A helical tyrosine, joined by a loop phenylalanine and a stretch of nonpolar side chains, marks the modelled binding site on the target, a bacterial site-specific DNA-methyltransferase (adenine-specific). Every structure and binding effect described here was predicted by computation, and none was measured.

Target sequence: MSKEILIKSKKRVQKHGEVFTPSWMVEKMLDVDDIKKCCENLTATFLEPSVGEGAFLTAILRRKLNMVAEMYSADINQFESFSLYALSTLYGIELLDDNVQMCVMNLYQEYYECYFTIAQKFNIKLKKKVLDSAKCIIKSNIRQGNFLTQLTASGDMIVFCEWKMAKRMTKQTKNIAVSRTEYTLQDIYSKEENKIGTLVNKIRPLINNQQSLFDCDEQLVIKPDKYRYVTVKITEIYKEEMERYE

Starting binder, a 92-residue minibinder: MENWELLQTIRLPSGIIVDVYANKNDKNKRHIVLRIYGENVKEEVQAVALSIYDPDKLIALAAFEDKDGTPGAIKVVRKGDKFVGEELDIKE

Structure prediction before any mutation:
């Protein structure tokens, strides 16, 4: 069960006549009973179609990660899997590239700080593959574009990823395997059910592994063959492993 | 909003008016846009809200400023074929 929450995130009105929400107001709105329950629900999904710098999504992430630390942290491996899944439930659209980058950085910093805190409690070092998987999820879920037109600045359709558990989870589950399937907003509107792993853009650049959020190297161009994302442990999502299928 | 159709107009007791729009192509009407206006609203707000997961359940939140510049918020929830709106009690 997923719910969508839409909020602008700045302290004052910008040139588009939108109202920005200060942090105290964000917290009050998230404390409303049915919304608070969604923030404590691992699988509830949130989309902010004008995410700004991500103050609202960051607050939701913090609440979800606190719940994960409380309910899904029998060991560090369980926390790592469930925290990445919690992160995967948060989506944003933002028109301005600078705000997209700030939102990406703010979400990553929030994830990093929460992971660091729980890893210290277990006396374990942070794993690079977990952090790189978090970066991959955030970049896939926070998209530049105009929600009303469904288009990016370059005129392409906005693309989201659906992150779906391969198996029903329990509190004893240590590792979560997820599928990654791409959708445009038009696909969602028409109730398309894309095959698991499908990419909606047949010419899609392969993203190199990045050590920094500021590394924006040129992407590889994938030939227009049939490729799909492989279902993997969510801690391995940073590889963006694909297979050619027939 | 050329490809968006008005689904409902909600009139709140405080004089706030909320128009609920959905994209004409959206078969489930799950991605909504809120237009918030009225005599107790400083400037008209267009807030965009949507549901990704469950076509039958949708919660949308939007912020506005009243005439005095005081921050306010509304919640819109889908209940069956209707939307129900309420002004949230949020004070610093």
């Amino acid at each position: 069960m997923s719910k969508e929450i839409l909020i602008k995130s700045k302290k004052r009105v910008q040139k588009h006549g939108e109202v920005f929400t200060p942090s105290w107001m964000v917290e009050k709105m998230l404390d409303v009973d049915d919304i608070k329950k969604c923030c404590e629900n691992l699988t509830a999904t949130f989309l902010e179609p004008s995410v700004g710098e991500g103050a609202f999504l960051t607050a939701i992430l913090r609440r979800k990660l606190n719940m994960v630390a409380e309910m899904y942290s029998a060991d560090i491996n369980q926390f790592e899997s469930f925290s990445l899944y919690a992160l995967s439930t948060l989506y944003g659209i933002e028109l301005l590239d600078d705000n997209v980058q700030m939102c990406v950085m703010n979400l990553y910093q929030e994830y990093y700080e929460c992971y660091f805190t729980i890893a210290q409690k277990f006396n374990i070092k942070l794993k690079k593959k977990v952090l790189d998987s978090a970066k991959c999820i955030i970049k896939s879920n926070i998209r530049q574009g105009n929600f009303l037109t469904q288009l990016t600045a370059s005129g392409d359709m906005i693309v989201f990823c659906e992150w779906k558990m391969a198996k029903r989870m329990t509190k004893q589950t240590k590792n979560i395997a997820v599928s990654r399937t791409e959708y445009t907003l038009q696909d969602i509107y028409s109730k398309e059910e894309n095959k698991i792993g499908t990419l909606v853009n047949k010419i899609r650049p392969l993203i190199n592994n990045q050590q920094s959020l500021f590394d924006c190297d040129e992407q590889l161009v994938i030939k227009p063959d049939k490729y799909r994302y492989v279902t993997v442990k969510i801690t391995e999502i940073y590889k963006e492993e694909m297979e050619r299928y027939e | 909003m050329e490809n968006w159709e008005l689904l409902q107009t909600i009139r709140l007791p405080s004089g706030i008016i909320v128009d609920v729009y959905a994209n004409k192509n959206d078969k489930n009407k799950r991605h909504i846009v809120l237009r918030i206006y009225g005599e107790n609203v400083k400037e008209e707000v267009q807030a965009v809200a949507l549901s990704i997961y469950d076509p039958d359940k949708l919660i949308a939140l939007a912020a506005f400023e009243d005439k005095d510049g005081t921050p306010g918020a509304i919640k819109v929830v889908r209940k069956g074929d209707k939307f129900v709106g309420e002004e949230l009690d949020i004070k610093e």

Each design altered the running best, initially the starting binder, and was compared with it. Changes always refer to binder residues.

Introducing Leu50Ala resulted in a large predicted loss of binding. In the fifth strand, the leucine had rested against target Leu47 and Phe147, whereas alanine met Ile7 instead. A methyl group was probably too small to cover that nonpolar patch.

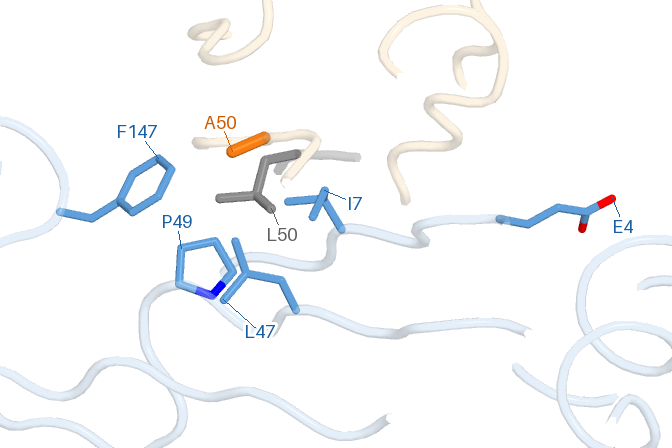
Leu50Ala with target Ile7, Leu47 and Phe147, showing the old side chain in gray, the new one in orange and target residues in blue. In every panel, a dashed line is a polar contact in that particular model; the text follows the consensus of the predictions, so the two can differ.

With His31Gln, the computed affinity fell sharply. This loop histidine had lain against target Phe147 and Tyr189, hydrogen bonding to the latter. Glutamine kept the tyrosine contacts and added hydrogen bonds to target Gln150 and the Phe147 backbone, but no longer packed against Phe147, and binder Lys27 lost its backbone bond to Tyr189. Extra polar contacts apparently could not replace a ring between aromatic neighbours.

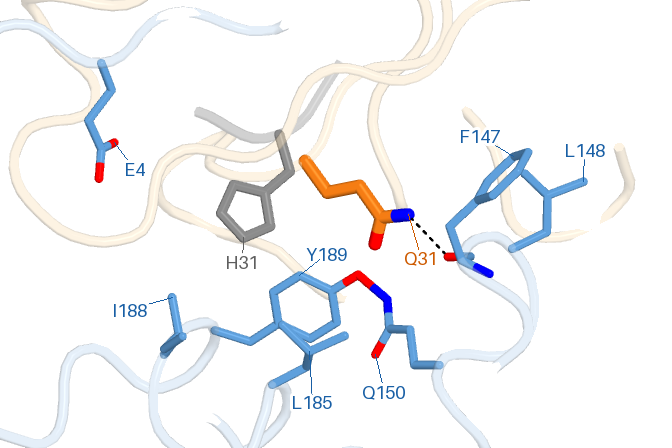
His31Gln with target Phe147, Gln150 and Tyr189.

Following Ala60Arg, the binder was predicted to bind less tightly. Neither residue at this sixth-strand position made steady contact with the target. The pose moved, but the contacts did not explain the loss.

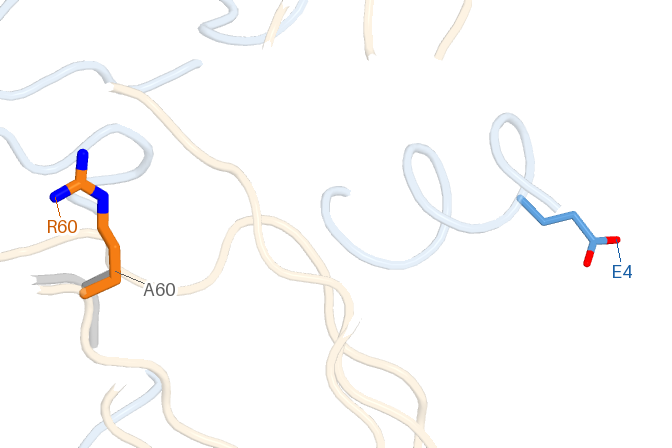
Ala60Arg with target Glu4.

With Ala73Glu, the modelled binder held the target much less firmly. Both side chains touched target Met29 from the seventh strand, but with glutamate, binder Leu61 lost that methionine and the Lys27 backbone bond to target Tyr189 disappeared. A larger, charged group probably suited this nonpolar surface poorly.

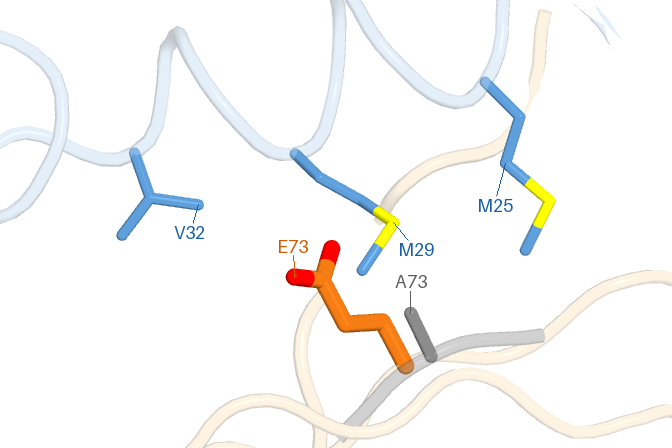
Ala73Glu with target Met25, Met29 and Val32.

Introducing Ala62Gly produced essentially no change in predicted binding. Alanine and glycine alike only grazed target Met29 from the sixth strand, so the methyl group seemed dispensable, although the pose shifted.

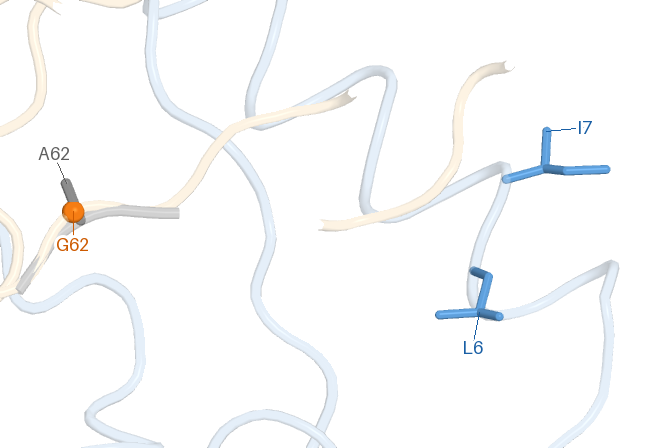
Ala62Gly with target Leu6 and Ile7.

With Ile52Ala, the predicted affinity fell. The fifth-strand isoleucine had packed against target Tyr91, while alanine merely brushed Ile5. Reduced nonpolar contact was the likely cost.

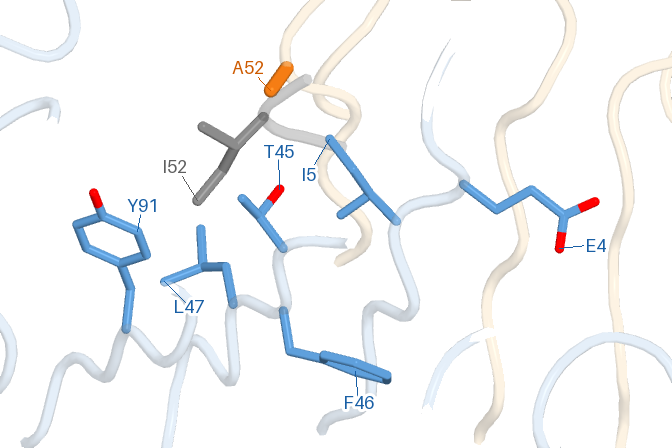
Ile52Ala with target Ile5, Phe46, Leu47 and Tyr91.

Following Leu88Tyr, the binder was expected to bind about as tightly as the running best. Either loop side chain covered target Val32, suggesting room for an aromatic ring but no net benefit from it.

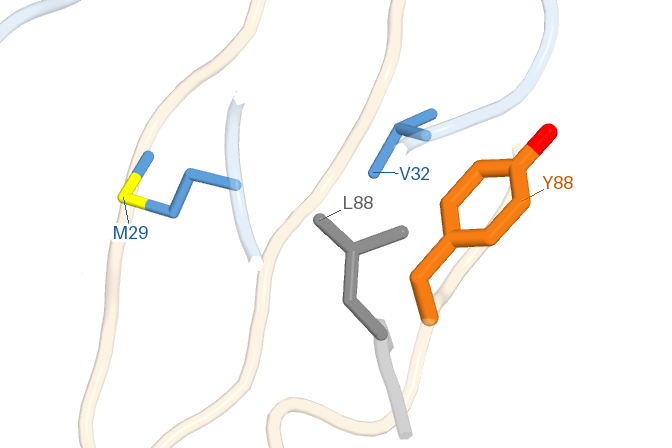
Leu88Tyr with target Met29 and Val32.

With Lys91Gln, the modelled binder held the target about as firmly. The backbone of this loop lysine had hydrogen bonded to target Lys28, whereas glutamine, in a shifted pose, only skimmed Trp24 and Lys28. Neither that bond nor the positive charge appeared essential.

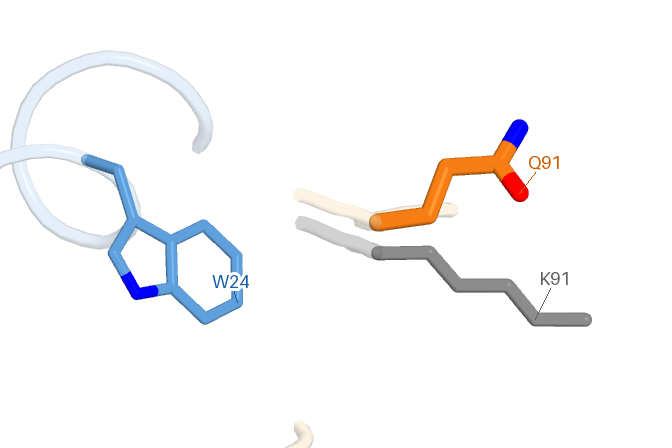
Lys91Gln with target Trp24.

Introducing Ile90Gln led to a large computed loss of binding. The loop isoleucine had nestled against target Met25 and Lys28, but glutamine scarcely reached Trp24 and Met25. The pose shifted, and the salt bridge from binder Lys75 to target Asp34 was among the contacts lost. A nonpolar side chain may have anchored this end of the binder.

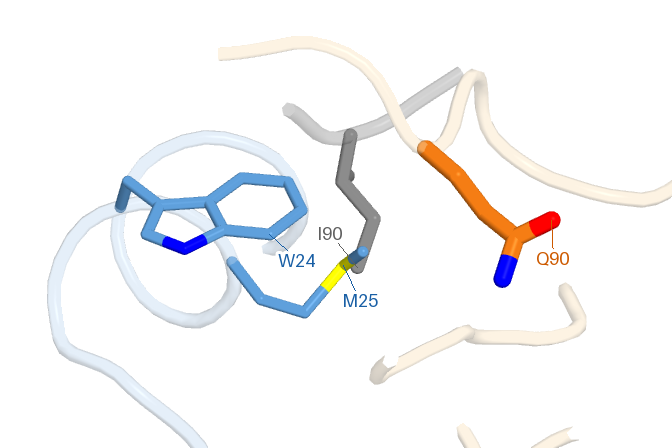
Ile90Gln with target Trp24 and Met25, the old binder laid onto the new pose.

With Ile59Gln, the predicted affinity dropped steeply. From the sixth strand, isoleucine had packed against target Asp34 and Ile35. In the altered pose, glutamine instead made backbone hydrogen bonds to target Glu4 and Leu6, which apparently did not compensate for the missing hydrophobic contact. The starting binder remained the running best.

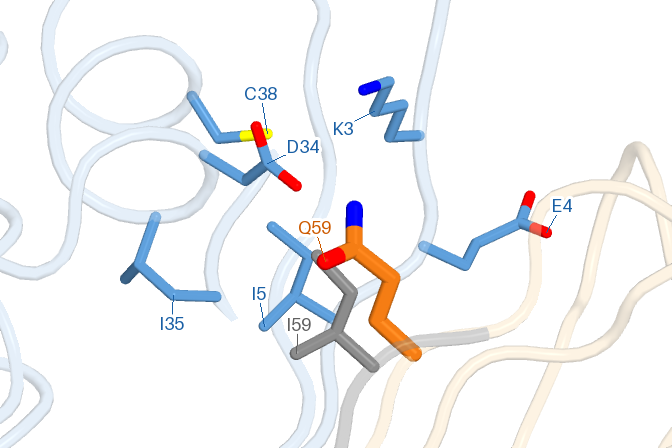
Ile59Gln with target Glu4, Asp34 and Ile35.

Following Asn25Asp, the binder was predicted to bind more tightly. The loop asparagine had hardly touched target Tyr189, whereas aspartate settled against it. The pose shifted, bringing binder Val33 onto target Phe147, Leu50 onto Phe46 and Asp54 onto Ala44. Because the two side chains are similar in size, the negative charge may have favored this arrangement. This design became the running best.

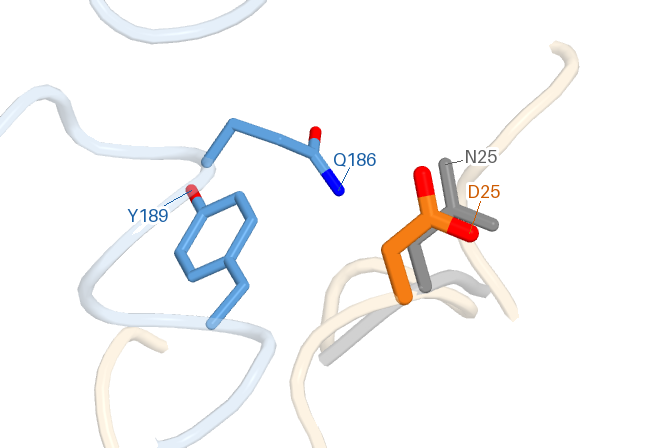
Asn25Asp with target Gln186 and Tyr189.

With Asp26Glu, the modelled binder held the target about as firmly as the new running best. Both acidic loop residues leaned on target Tyr189. The extra length seemed tolerated, although binder Asn28 lost its hydrogen bond to target Lys191.

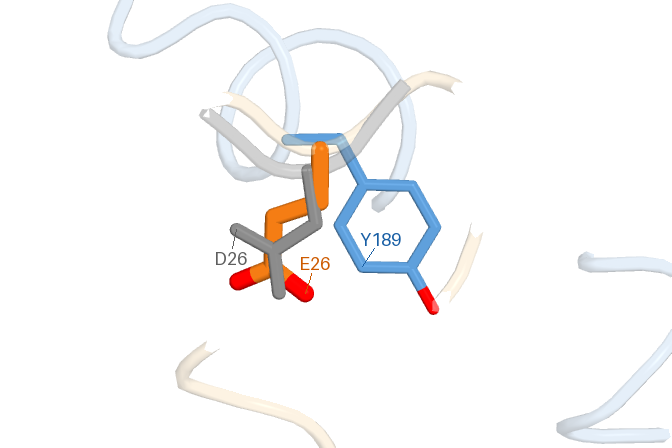
Asp26Glu with target Tyr189.

Introducing Asn23Ser brought a large predicted loss of binding. Asparagine had reached target Tyr189 from the second strand, but the shorter serine made no steady contact. As the pose moved, binder Trp4 lost its contact with target Phe147 and its bond to the Leu148 backbone, and Lys27 lost its backbone bond to Tyr189. The asparagine may have helped to position this whole region.

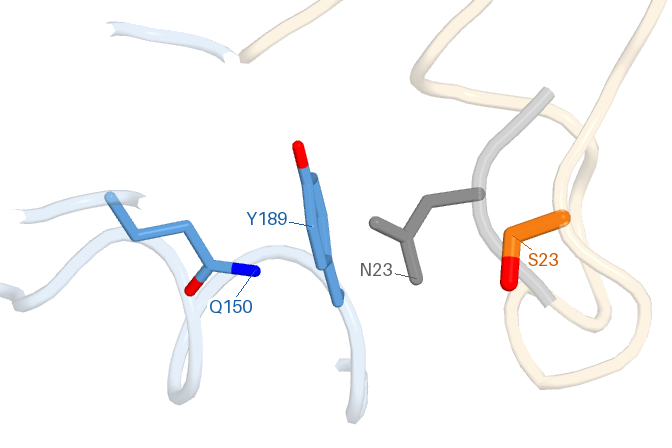
Asn23Ser with target Gln150 and Tyr189.

With Lys91Asp, the computed affinity fell sharply. Aspartate lost the backbone bond to target Lys28 and barely met that residue. Farther away, hydrogen bonds from binder Trp4 and Ser51 to the backbones of target Leu148 and Leu47 also vanished. Glutamine had given up the Lys28 bond without penalty in the starting binder, so aspartate's charge or shortness may have mattered, but the local contacts left the cause unclear.

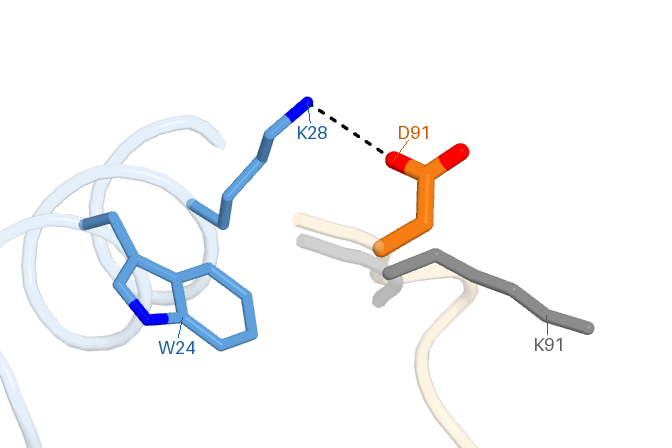
Lys91Asp with target Trp24 and Lys28.

Following Lys75Gln, the binder was expected to bind far less tightly. The seventh-strand lysine had lain along target Asp34 and Ile35 and formed a salt bridge with the aspartate. Neutral glutamine only grazed these residues and Val32, and the pose shifted, consistent with the charge pair holding the strand in place.

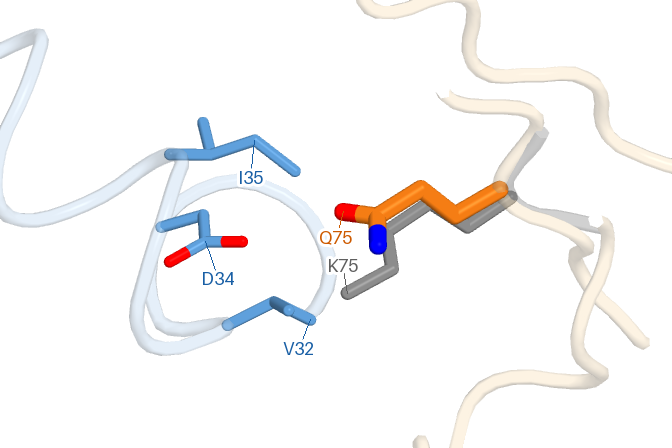
Lys75Gln with target Val32, Asp34 and Ile35.

With Ser51Met, the modelled binder held the target more firmly. Serine in the fifth strand had offered only a backbone hydrogen bond to target Leu47. Methionine kept it and added packing against Leu47 and Phe147, probably filling nonpolar space that serine could not reach. Binder His31 also gained a hydrogen bond to target Tyr189, and Ala49 met target Phe56. The change was carried forward alongside Asn25Asp.

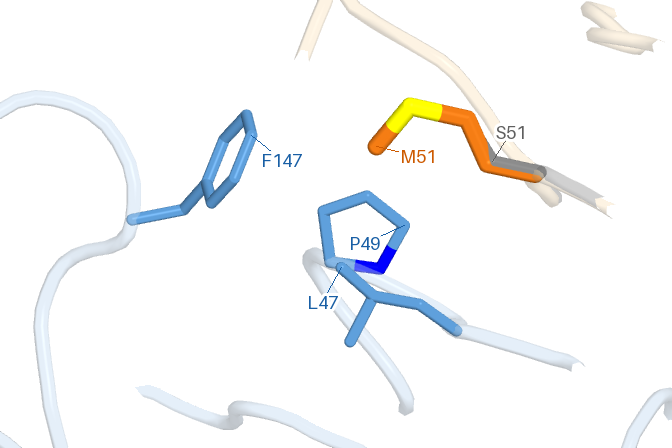
Ser51Met with target Leu47, Pro49 and Phe147.

Introducing Asp25Glu left predicted binding essentially unchanged. In the running best, aspartate now only brushed target Tyr189 and Ser190, and glutamate similarly brushed Gln150 and Tyr189. This fitted a preference for negative charge over a particular packing contact, though it did not prove one. Aspartate was retained.

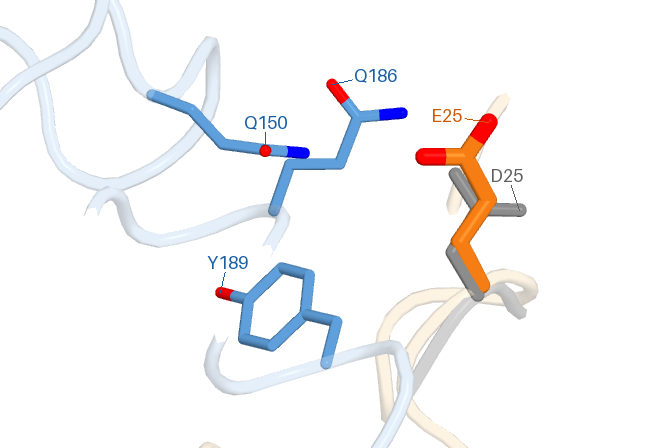
Asp25Glu with target Gln150, Gln186 and Tyr189.

The best design overall carried Asn25Asp/Ser51Met. It was predicted to bind far better than the starting binder, and its interface was modelled with confidence.

Final sequence: MENWELLQTIRLPSGIIVDVYANKDDKNKRHIVLRIYGENVKEEVQAVALMIYDPDKLIALAAFEDKDGTPGAIKVVRKGDKFVGEELDIKE

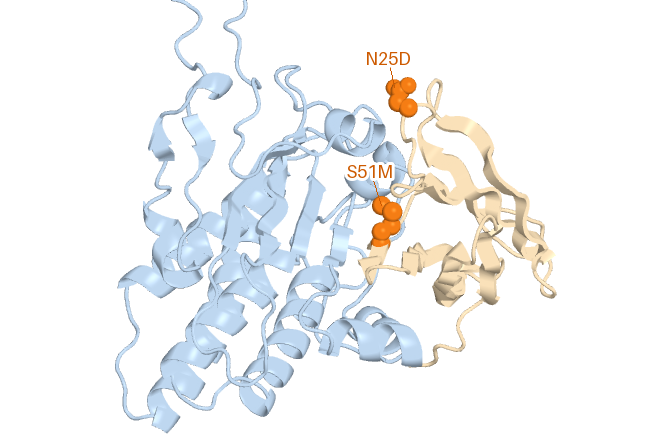
The final complex, with the target in pale blue, the binder in pale orange and side chains that differ from the start as orange spheres.

The predictions favored nonpolar coverage of the target's Leu47 and Phe147 region, with methionine at binder position 51 and large aliphatic residues at 50 and 52. The latter two were tested only in the starting pose, and both lay against target Phe46 in the final one. Around target Tyr189, the predictions favored binder His31, Asn23 and an acidic residue of either length at 25. Along the target surface from Met25 to Ile35, they favored isoleucine at binder positions 59 and 90, alanine over glutamate at 73, and lysine at 75 to pair with target Asp34.

Binder positions 26, 62 and 88 tolerated the substitutions tried, and 91 accepted glutamine. The changes to avoid, according to the predictions, were shrinking the hydrophobic contacts or making them polar, shortening Asn23, trading the His31 ring for an amide, neutralizing Lys75, and placing arginine at 60 or aspartate at 91.